A phenylalanine sits on a strand near the start of the target chain, an aromatic ring with a lysine only two positions away. The target is the asymmetrical bis(5'-nucleosyl)-tetraphosphatase of an unclassified Candidatus Omnitrophota bacterium, possibly just one domain of it, and the binder is a helical miniprotein of 63 residues. All structures and binding effects described here are computed, and none has been measured.

Target sequence: MNKEFSAGAVIFKKESANIFFLIIYSSRNKIWGFPKGHLEQGETAKEAAIREIKEEVGFENLHFIDGFKEKVMYETTSKRPPFKGEKIEKYVTYFLCEIKNQDIIVDGREITDYKFLPLDKAERMIRFRNLAILLRRAYDFLQGM

Starting binder: VRAARLDELTPGQRRNYDKLQQLIRTAPREEVLEYAEQIIGLNALDPRFRALVEATVRAAYGQ

A model of the two together, with the target as the first chain:
């Protein structure tokens, strides 16, 4: 089975003692999740995550949390060349990023909504099990710091 | 299938290859292997590029 590679991040902010996670709504996939996109030629996964987050939600000054890098793998139907319409294995590398007091500007085409939510509320909105597990791992990682 | 020569690479493949060489010099083995897998996947329809990447990684780590 052919493979496609993407990268993105679990993004959070702190307000007092509380942690709020960014979730975004993909109009194409009709799901809540995290910003991500395909690697381009010459990019590392981290470079792709930075570019995609800027493109999708407008953040530029991301603080990457050292030691968190998680992969999510799943089968899906490819939406781009060269495998468009074919079953592929998709590998998404997720980083963990803190933001501070930045306005969100969703791209309005692929990403049409967003929320900052505490863990329990964000988990309930994320219907894809692998992403809900990823979110819990990100939370647990932050607590163990 | 023989490995591609550098002058046979598309511009995108050349960027991938140059980054791979940079990571070989600067990054842990595991990061290099991960990147190698990613760029092979980005170029899945070009078996000569795959062969070049595999040979390069083998020369760096798996002799």
């Amino acid at each position: 089975m052919n493979k496609e590679f993407s990268a993105g991040a679990v993004i959070f902010k702190k307000e007092s003692a509380n942690i709020f996670f960014l979730i975004i709504y993909s109009s194409r996939n009709k799901i809540w999740g995290f910003p991500k996109g395909h690697l381009e030629q010459g990019e590392t996964a981290k470079e792709a995550a930075i570019r995609e987050i800027k493109e999708e939600v407008g953040f530029e000054n991301l603080h990457f949390i050292d030691g968190f890098k998680e992969k999510v793998m799943y089968e899906t139907t490819s939406k781009r060349p060269p495998f468009k319409g074919e079953k592929i294995e998709k590998y998404v590398t997720y980083f963990l990023c803190e933001i501070k007091n930045q306005d969100i500007i969703v791209d309005g085409r692929e990403i049409t909504d967003y929320k900052f939510l505490p863990l329990d509320k964000a988990e309930r909105m994320i219907r894809f099990r692998n992403l809900a597990i990823l979110l819990r791992r990100a939370y647990d990682f932050l607590q163990g710091m | 299938v023989r490995a591609a020569r550098l002058d046979e690479l598309t511009p995108g493949q050349r960027r991938n290859y140059d980054k791979l060489q940079q990571l070989i010099r600067t990054a842990p083995r595991e990061e290099v292997l991960e990147y190698a897998e990613q760029i092979i996947g980005l170029n899945a329809l070009d078996p000569r590029f795959r062969a070049l990447v595999e040979a390069t990684v083998r020369a760096a780590y798996g002799q």

The starting binder has no reliably modelled position on the target. It serves as the current lead until a candidate is predicted to do better, and every mutation is made in the binder.

## Candidate 1: N16→L

N16→L is predicted to impair binding. It replaces a polar amide in helix 1 with a hydrophobic side chain that cannot form hydrogen bonds. Neither version docks convincingly, so no contact can explain the difference, and N16 stays.

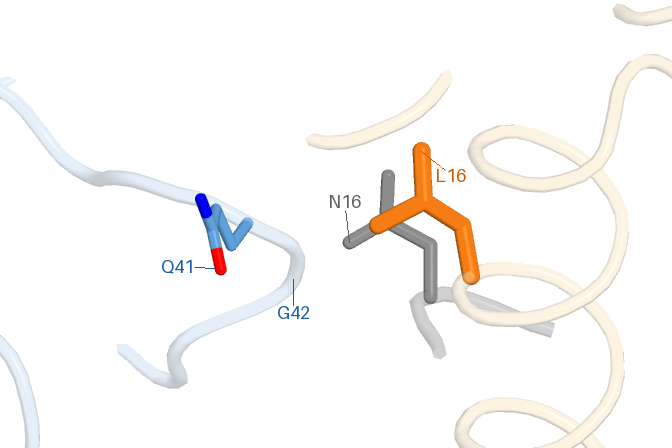
N16→L near target Q41 and G42, with the old side chain in gray, the new one in orange and target residues in blue. The close-ups each come from a single predicted structure, whose polar contacts are dashed; some don't hold up in repeat predictions, and the text doesn't count them.

## Candidate 2: K19→Y + L45→M

Together, K19→Y + L45→M are expected to hurt. The first exchanges a positive charge in helix 1 for an aromatic ring, and the second puts a more flexible hydrophobic residue in a loop. The binder's placement remains uncertain and the two effects cannot be separated. Both mutations are dropped.

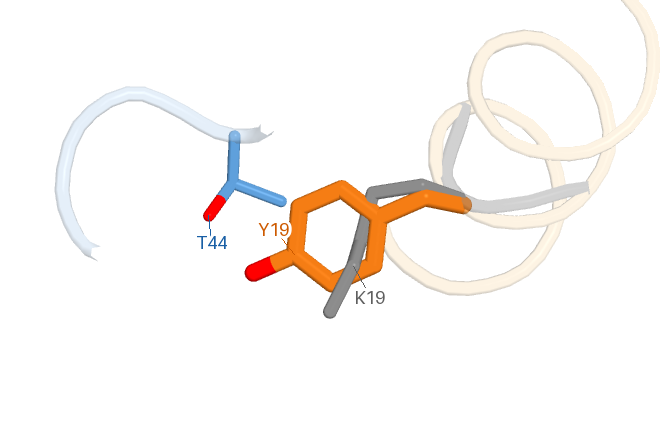
K19→Y near target T44, with the old binder laid onto the new pose.

## Candidate 3: N43→Y

With N43→Y, binding is predicted to weaken. A small amide in helix 2 becomes a bulky phenol, but with no dependable pose before or after, the cause is unclear. The starting binder remains the current lead.

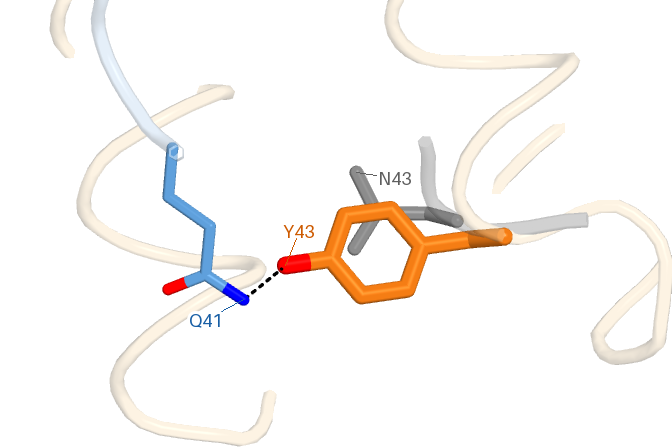
N43→Y beside target Q41.

## Candidate 4: E34→Y

E34→Y is also expected to hurt. It removes a negative charge from helix 2, and the added aromatic surface does not settle the binder on the target. There are again no trustworthy contacts to compare, and E34 is kept.

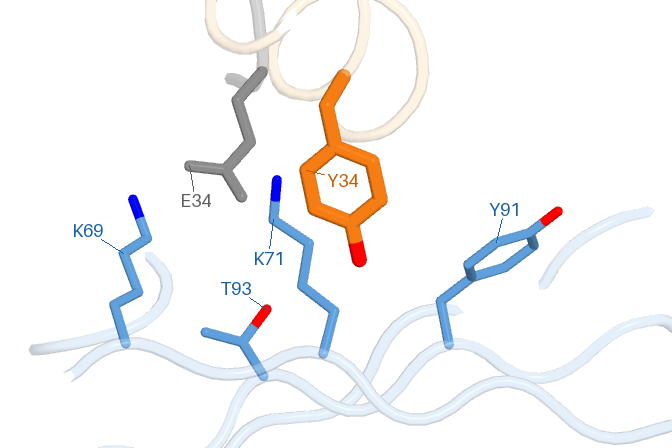
E34→Y with target K69, K71, Y91 and T93.

## Candidate 5: Y35→F + Q38→E

The pair Y35→F + Q38→E is predicted to improve binding. A defined pose now emerges, in which both helix 2 residues meet the target: F35 rests against target T44, and E38 lies along target F5 and L39.

Losing the hydroxyl may make the ring easier to bury against threonine's methyl group. Glutamate keeps the length of glutamine and adds a charge, perhaps welcome on a surface with several lysines. Neither mutation can take the credit alone, and both enter the current lead.

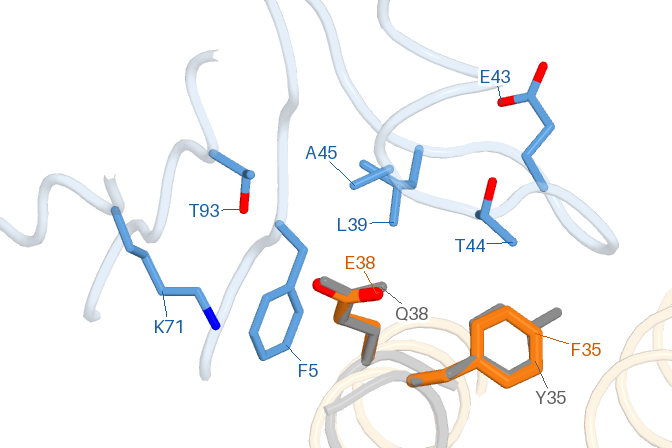
Y35→F + Q38→E with target F5, L39, E43, T44, A45, K71 and T93.

## Candidate 6: R15→Y

R15→Y is expected to hurt badly. In the current lead, this helix 1 arginine only grazes target Q41 and G42, yet with tyrosine the pose becomes unreliable. Such light contact hardly explains so large a loss. The arginine's charge or its role within the binder may matter, and it is retained.

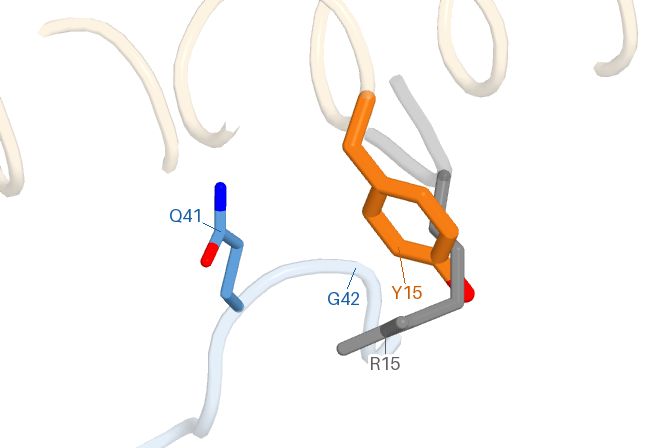
R15→Y near target Q41 and G42.

## Candidate 7: G41→A

For G41→A, the prediction is a large improvement in binding. The glycine in helix 2 makes only glancing contact with target K3 and F5, whereas alanine sits firmly against both. Its methyl group probably fills a small gap beside the ring and the lysine's hydrocarbon stem, and alanine also favors a helix more than glycine does. Although binder E34 loses its packing against target K71, A41 joins the current lead.

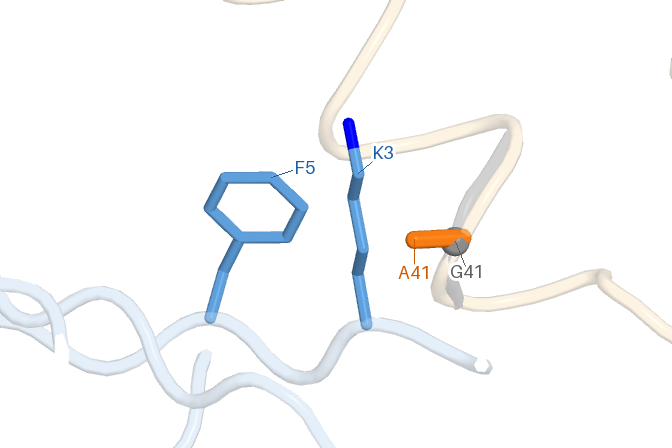
G41→A beside target K3 and F5.

## Candidate 8: E38→A

E38→A is predicted to impair binding severely. Glutamate reaches from helix 2 to target F5 and L39, and with alanine the binder no longer holds a clear position. The mutation removes both reach and charge, so either could be responsible. E38 stays.

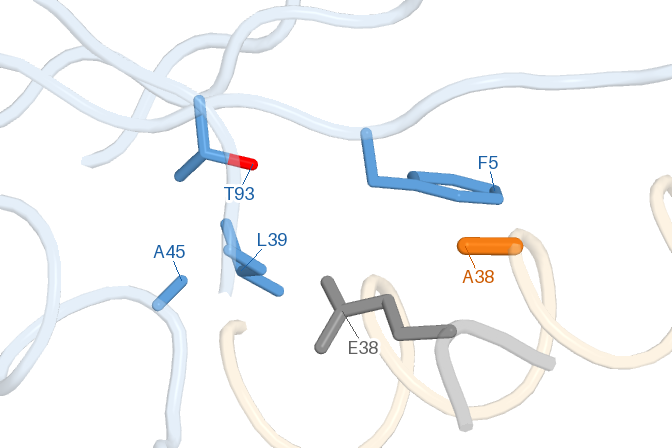
E38→A with target F5, L39, A45 and T93, the variant laid onto the earlier design's pose.

## Candidate 9: E37→Q

A large loss of binding is expected from E37→Q. This helix 2 glutamate forms a salt bridge with target K3 and leans on target F5. Glutamine only brushes them, and binder A41 also loses its packing against K3.

Because the two side chains are nearly the same shape, charge is the likely explanation. The salt bridge may also hold the lysine where A41 can meet it. The current lead keeps E37.

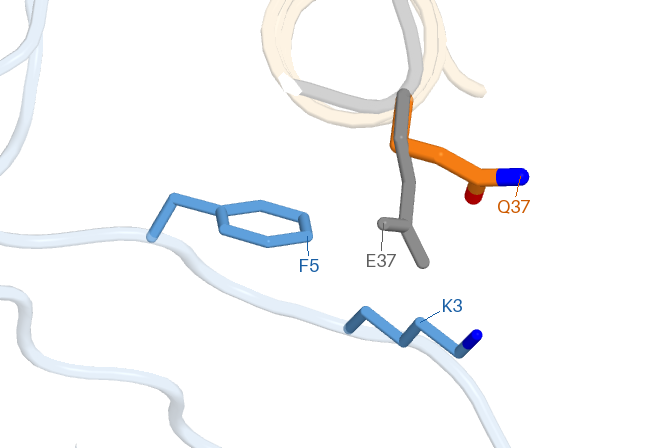
E37→Q beside target K3 and F5.

## Candidate 10: A41→M

A41→M is expected to hurt considerably. Alanine's fit against target K3 and F5 gives way to an uncertain pose. Methionine offers more hydrophobic surface, but the gap that accepts a methyl group probably cannot take a long chain. The mutation is discarded.

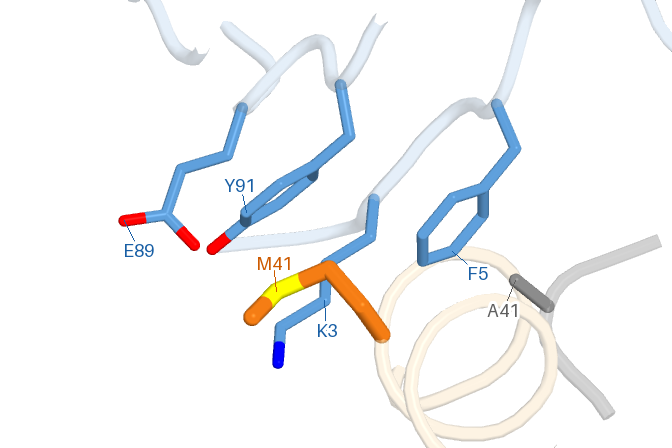
A41→M with target K3, F5, E89 and Y91, the variant laid onto the earlier design's pose.

## Candidate 11: A41→Q

Predicted binding falls sharply with A41→Q as well. The binder again lacks a settled position, leaving no dependable contact with target K3 or F5. That polar and hydrophobic replacements fare alike points to size: glycine seems too small here, and methionine and glutamine too large. A41 remains.

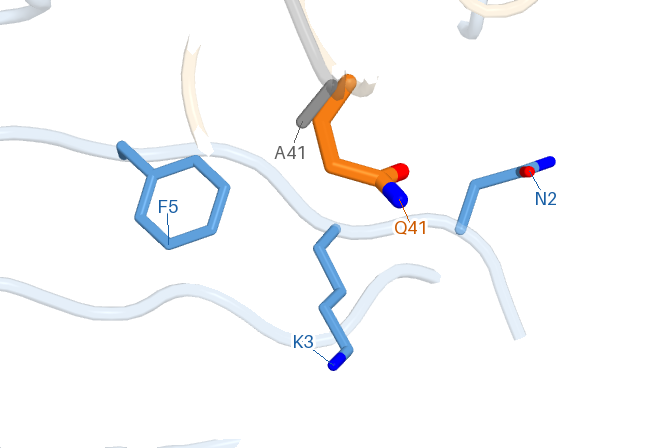
A41→Q with target N2, K3 and F5.

## Candidate 12: N16→S

N16→S is predicted to improve binding. In the current lead, this helix 1 asparagine hydrogen-bonds to target Q41 and the backbone of target G42, and also presses against Q41. Serine preserves the hydrogen bonds while giving up the packing.

The contacts alone do not explain the gain, though a shorter side chain may make the same bonds with less crowding. A preference for something small and polar would also fit the earlier leucine result, although that came from a binder without a defined pose. S16 is carried forward.

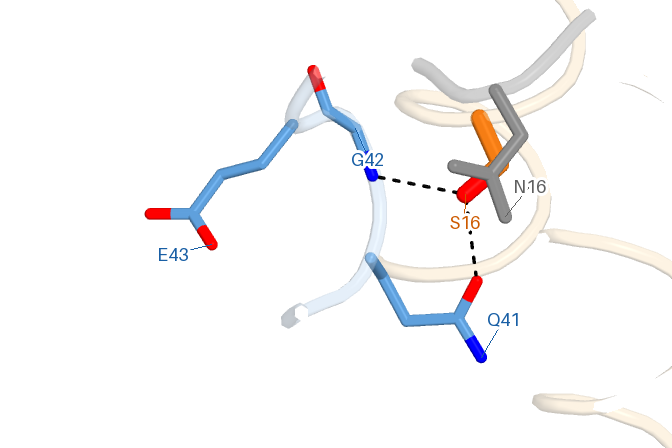
N16→S with target Q41, G42 and E43.

## Candidate 13: L42→M

L42→M is expected to leave binding essentially unchanged. Leucine in helix 2 lies against target E40 and Q41. Methionine keeps these contacts and reaches target L39 too, while binder K19 comes to rest on target G42. The extra contact is not predicted to strengthen binding, perhaps because a flexible side chain costs more to immobilize. The current lead retains L42.

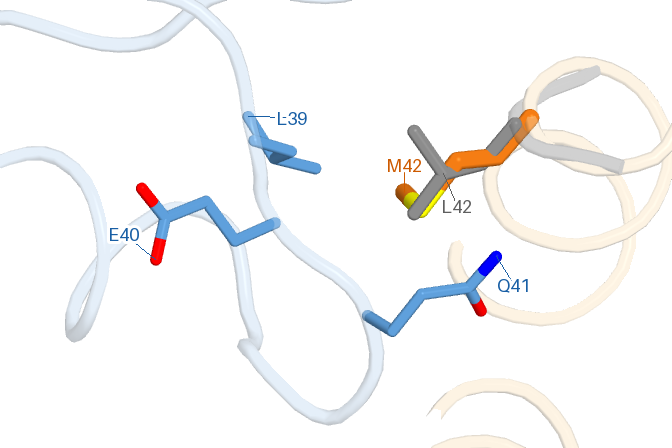
L42→M with target L39, E40 and Q41.

## Candidate 14: E38→F + N43→L

Combining E38→F + N43→L is predicted to impair binding greatly. Before these helix 2 mutations, E38 meets target F5 and L39, and N43 hydrogen-bonds to target Q41. Afterwards the binder cannot be placed reliably. The ring may be too bulky, and leucine cannot supply the hydrogen bond, but the blame cannot be divided. Neither is kept.

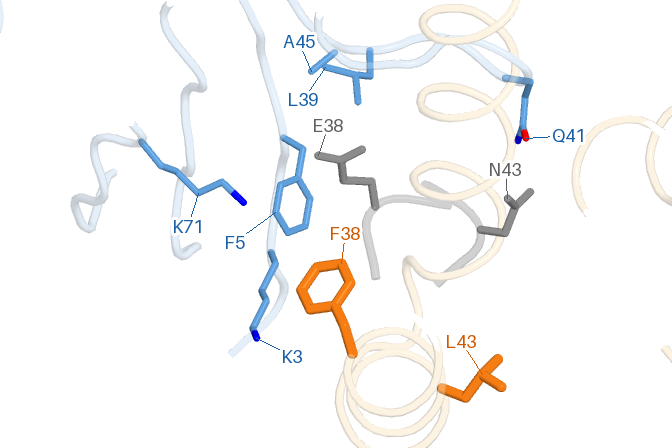
E38→F + N43→L with target K3, F5, L39, Q41, A45 and K71, the variant laid onto the earlier design's pose.

## Candidate 15: E37→D + E38→D

E37→D + E38→D is expected to hurt a great deal. Both helix 2 residues keep their charge but become a methylene shorter. D37 makes no lasting contact with the target, giving up the K3 salt bridge and F5, while D38 holds L39 but loses F5.

Elsewhere, binder E34 loses a salt bridge with target K71, and binder A41 and A44 lose their packing on target K3 and F83, respectively. Binder K19 gains contact with target G42, and binder F35 with G42 and E43. The pattern suggests a shift toward that loop and away from the strands. Both glutamates stay.

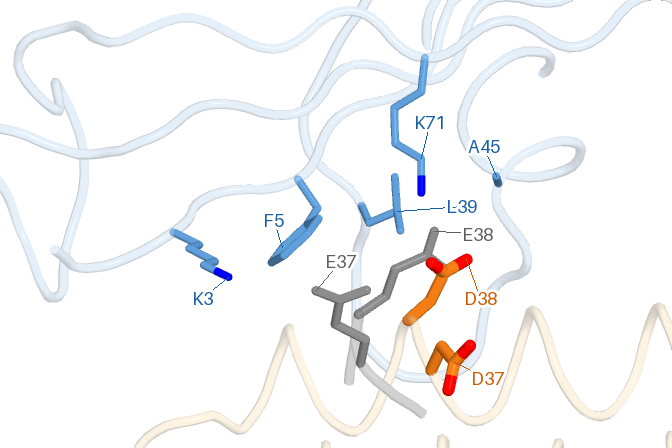
E37→D + E38→D with target K3, F5, L39, A45 and K71.

## Candidate 16: E38→D

On its own, E38→D is predicted to impair binding heavily. Aspartate again touches target L39 but not F5. Binder E37, though unchanged, loses target K3 and F5, and binder E34 loses its salt bridge to target K71. New contacts from binder K19 to target G42 and from binder F35 to target E43 do not compensate.

Shortening position 38 is therefore enough to disturb the modelled interface. Charge alone seems insufficient, and glutamate's length probably helps seat the whole helix. The mutation is not adopted.

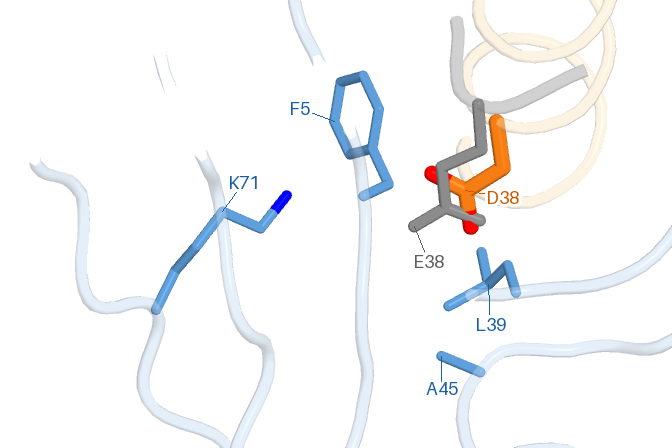
E38→D with target F5, L39, A45 and K71.

## What the predictions favor

The best design overall is candidate 12, which carries N16→S + Y35→F + Q38→E + G41→A. It is predicted to bind far better than the starting binder, with a confidently modelled interface.

Final binder: VRAARLDELTPGQRRSYDKLQQLIRTAPREEVLEFAEEIIALNALDPRFRALVEATVRAAYGQ

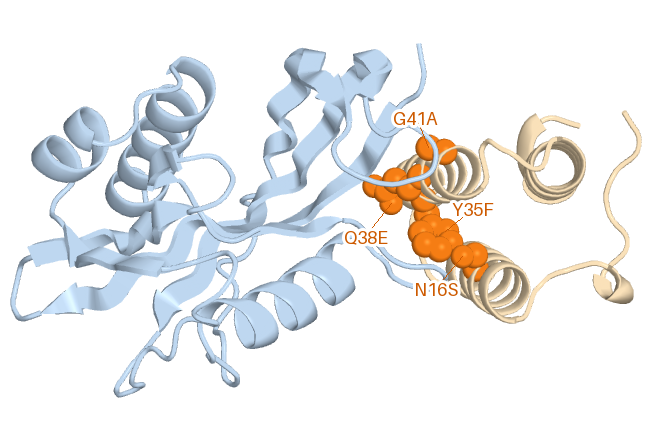
The whole final complex, with the target in pale blue, the binder in pale orange and the side chains that differ from the start as orange spheres.

The predictions favor a helix that covers target F5 with glutamates at binder positions 37 and 38 and alanine at 41. Position 37 appears to need its charge for target K3, position 38 its length, and position 41 just a methyl group. Further salt bridges join binder E34 to target K69 and K71, and binder K19 to target E47.

At the target's Q41–G42 loop, small hydrogen-bonding side chains are favored, with serine at binder position 16 and asparagine at 43. Hydrophobic binder residues complete the modelled interface: F35 on target T44, leucine or methionine at 42 against E40 and Q41, A44 on F83, and L45 on P82 and F83.

The predictions argue against neutralizing binder E37, shortening E38, placing a long side chain at 41, or replacing R15 with tyrosine. On this target, a close fit in size and charge is expected to help more than added hydrophobic bulk.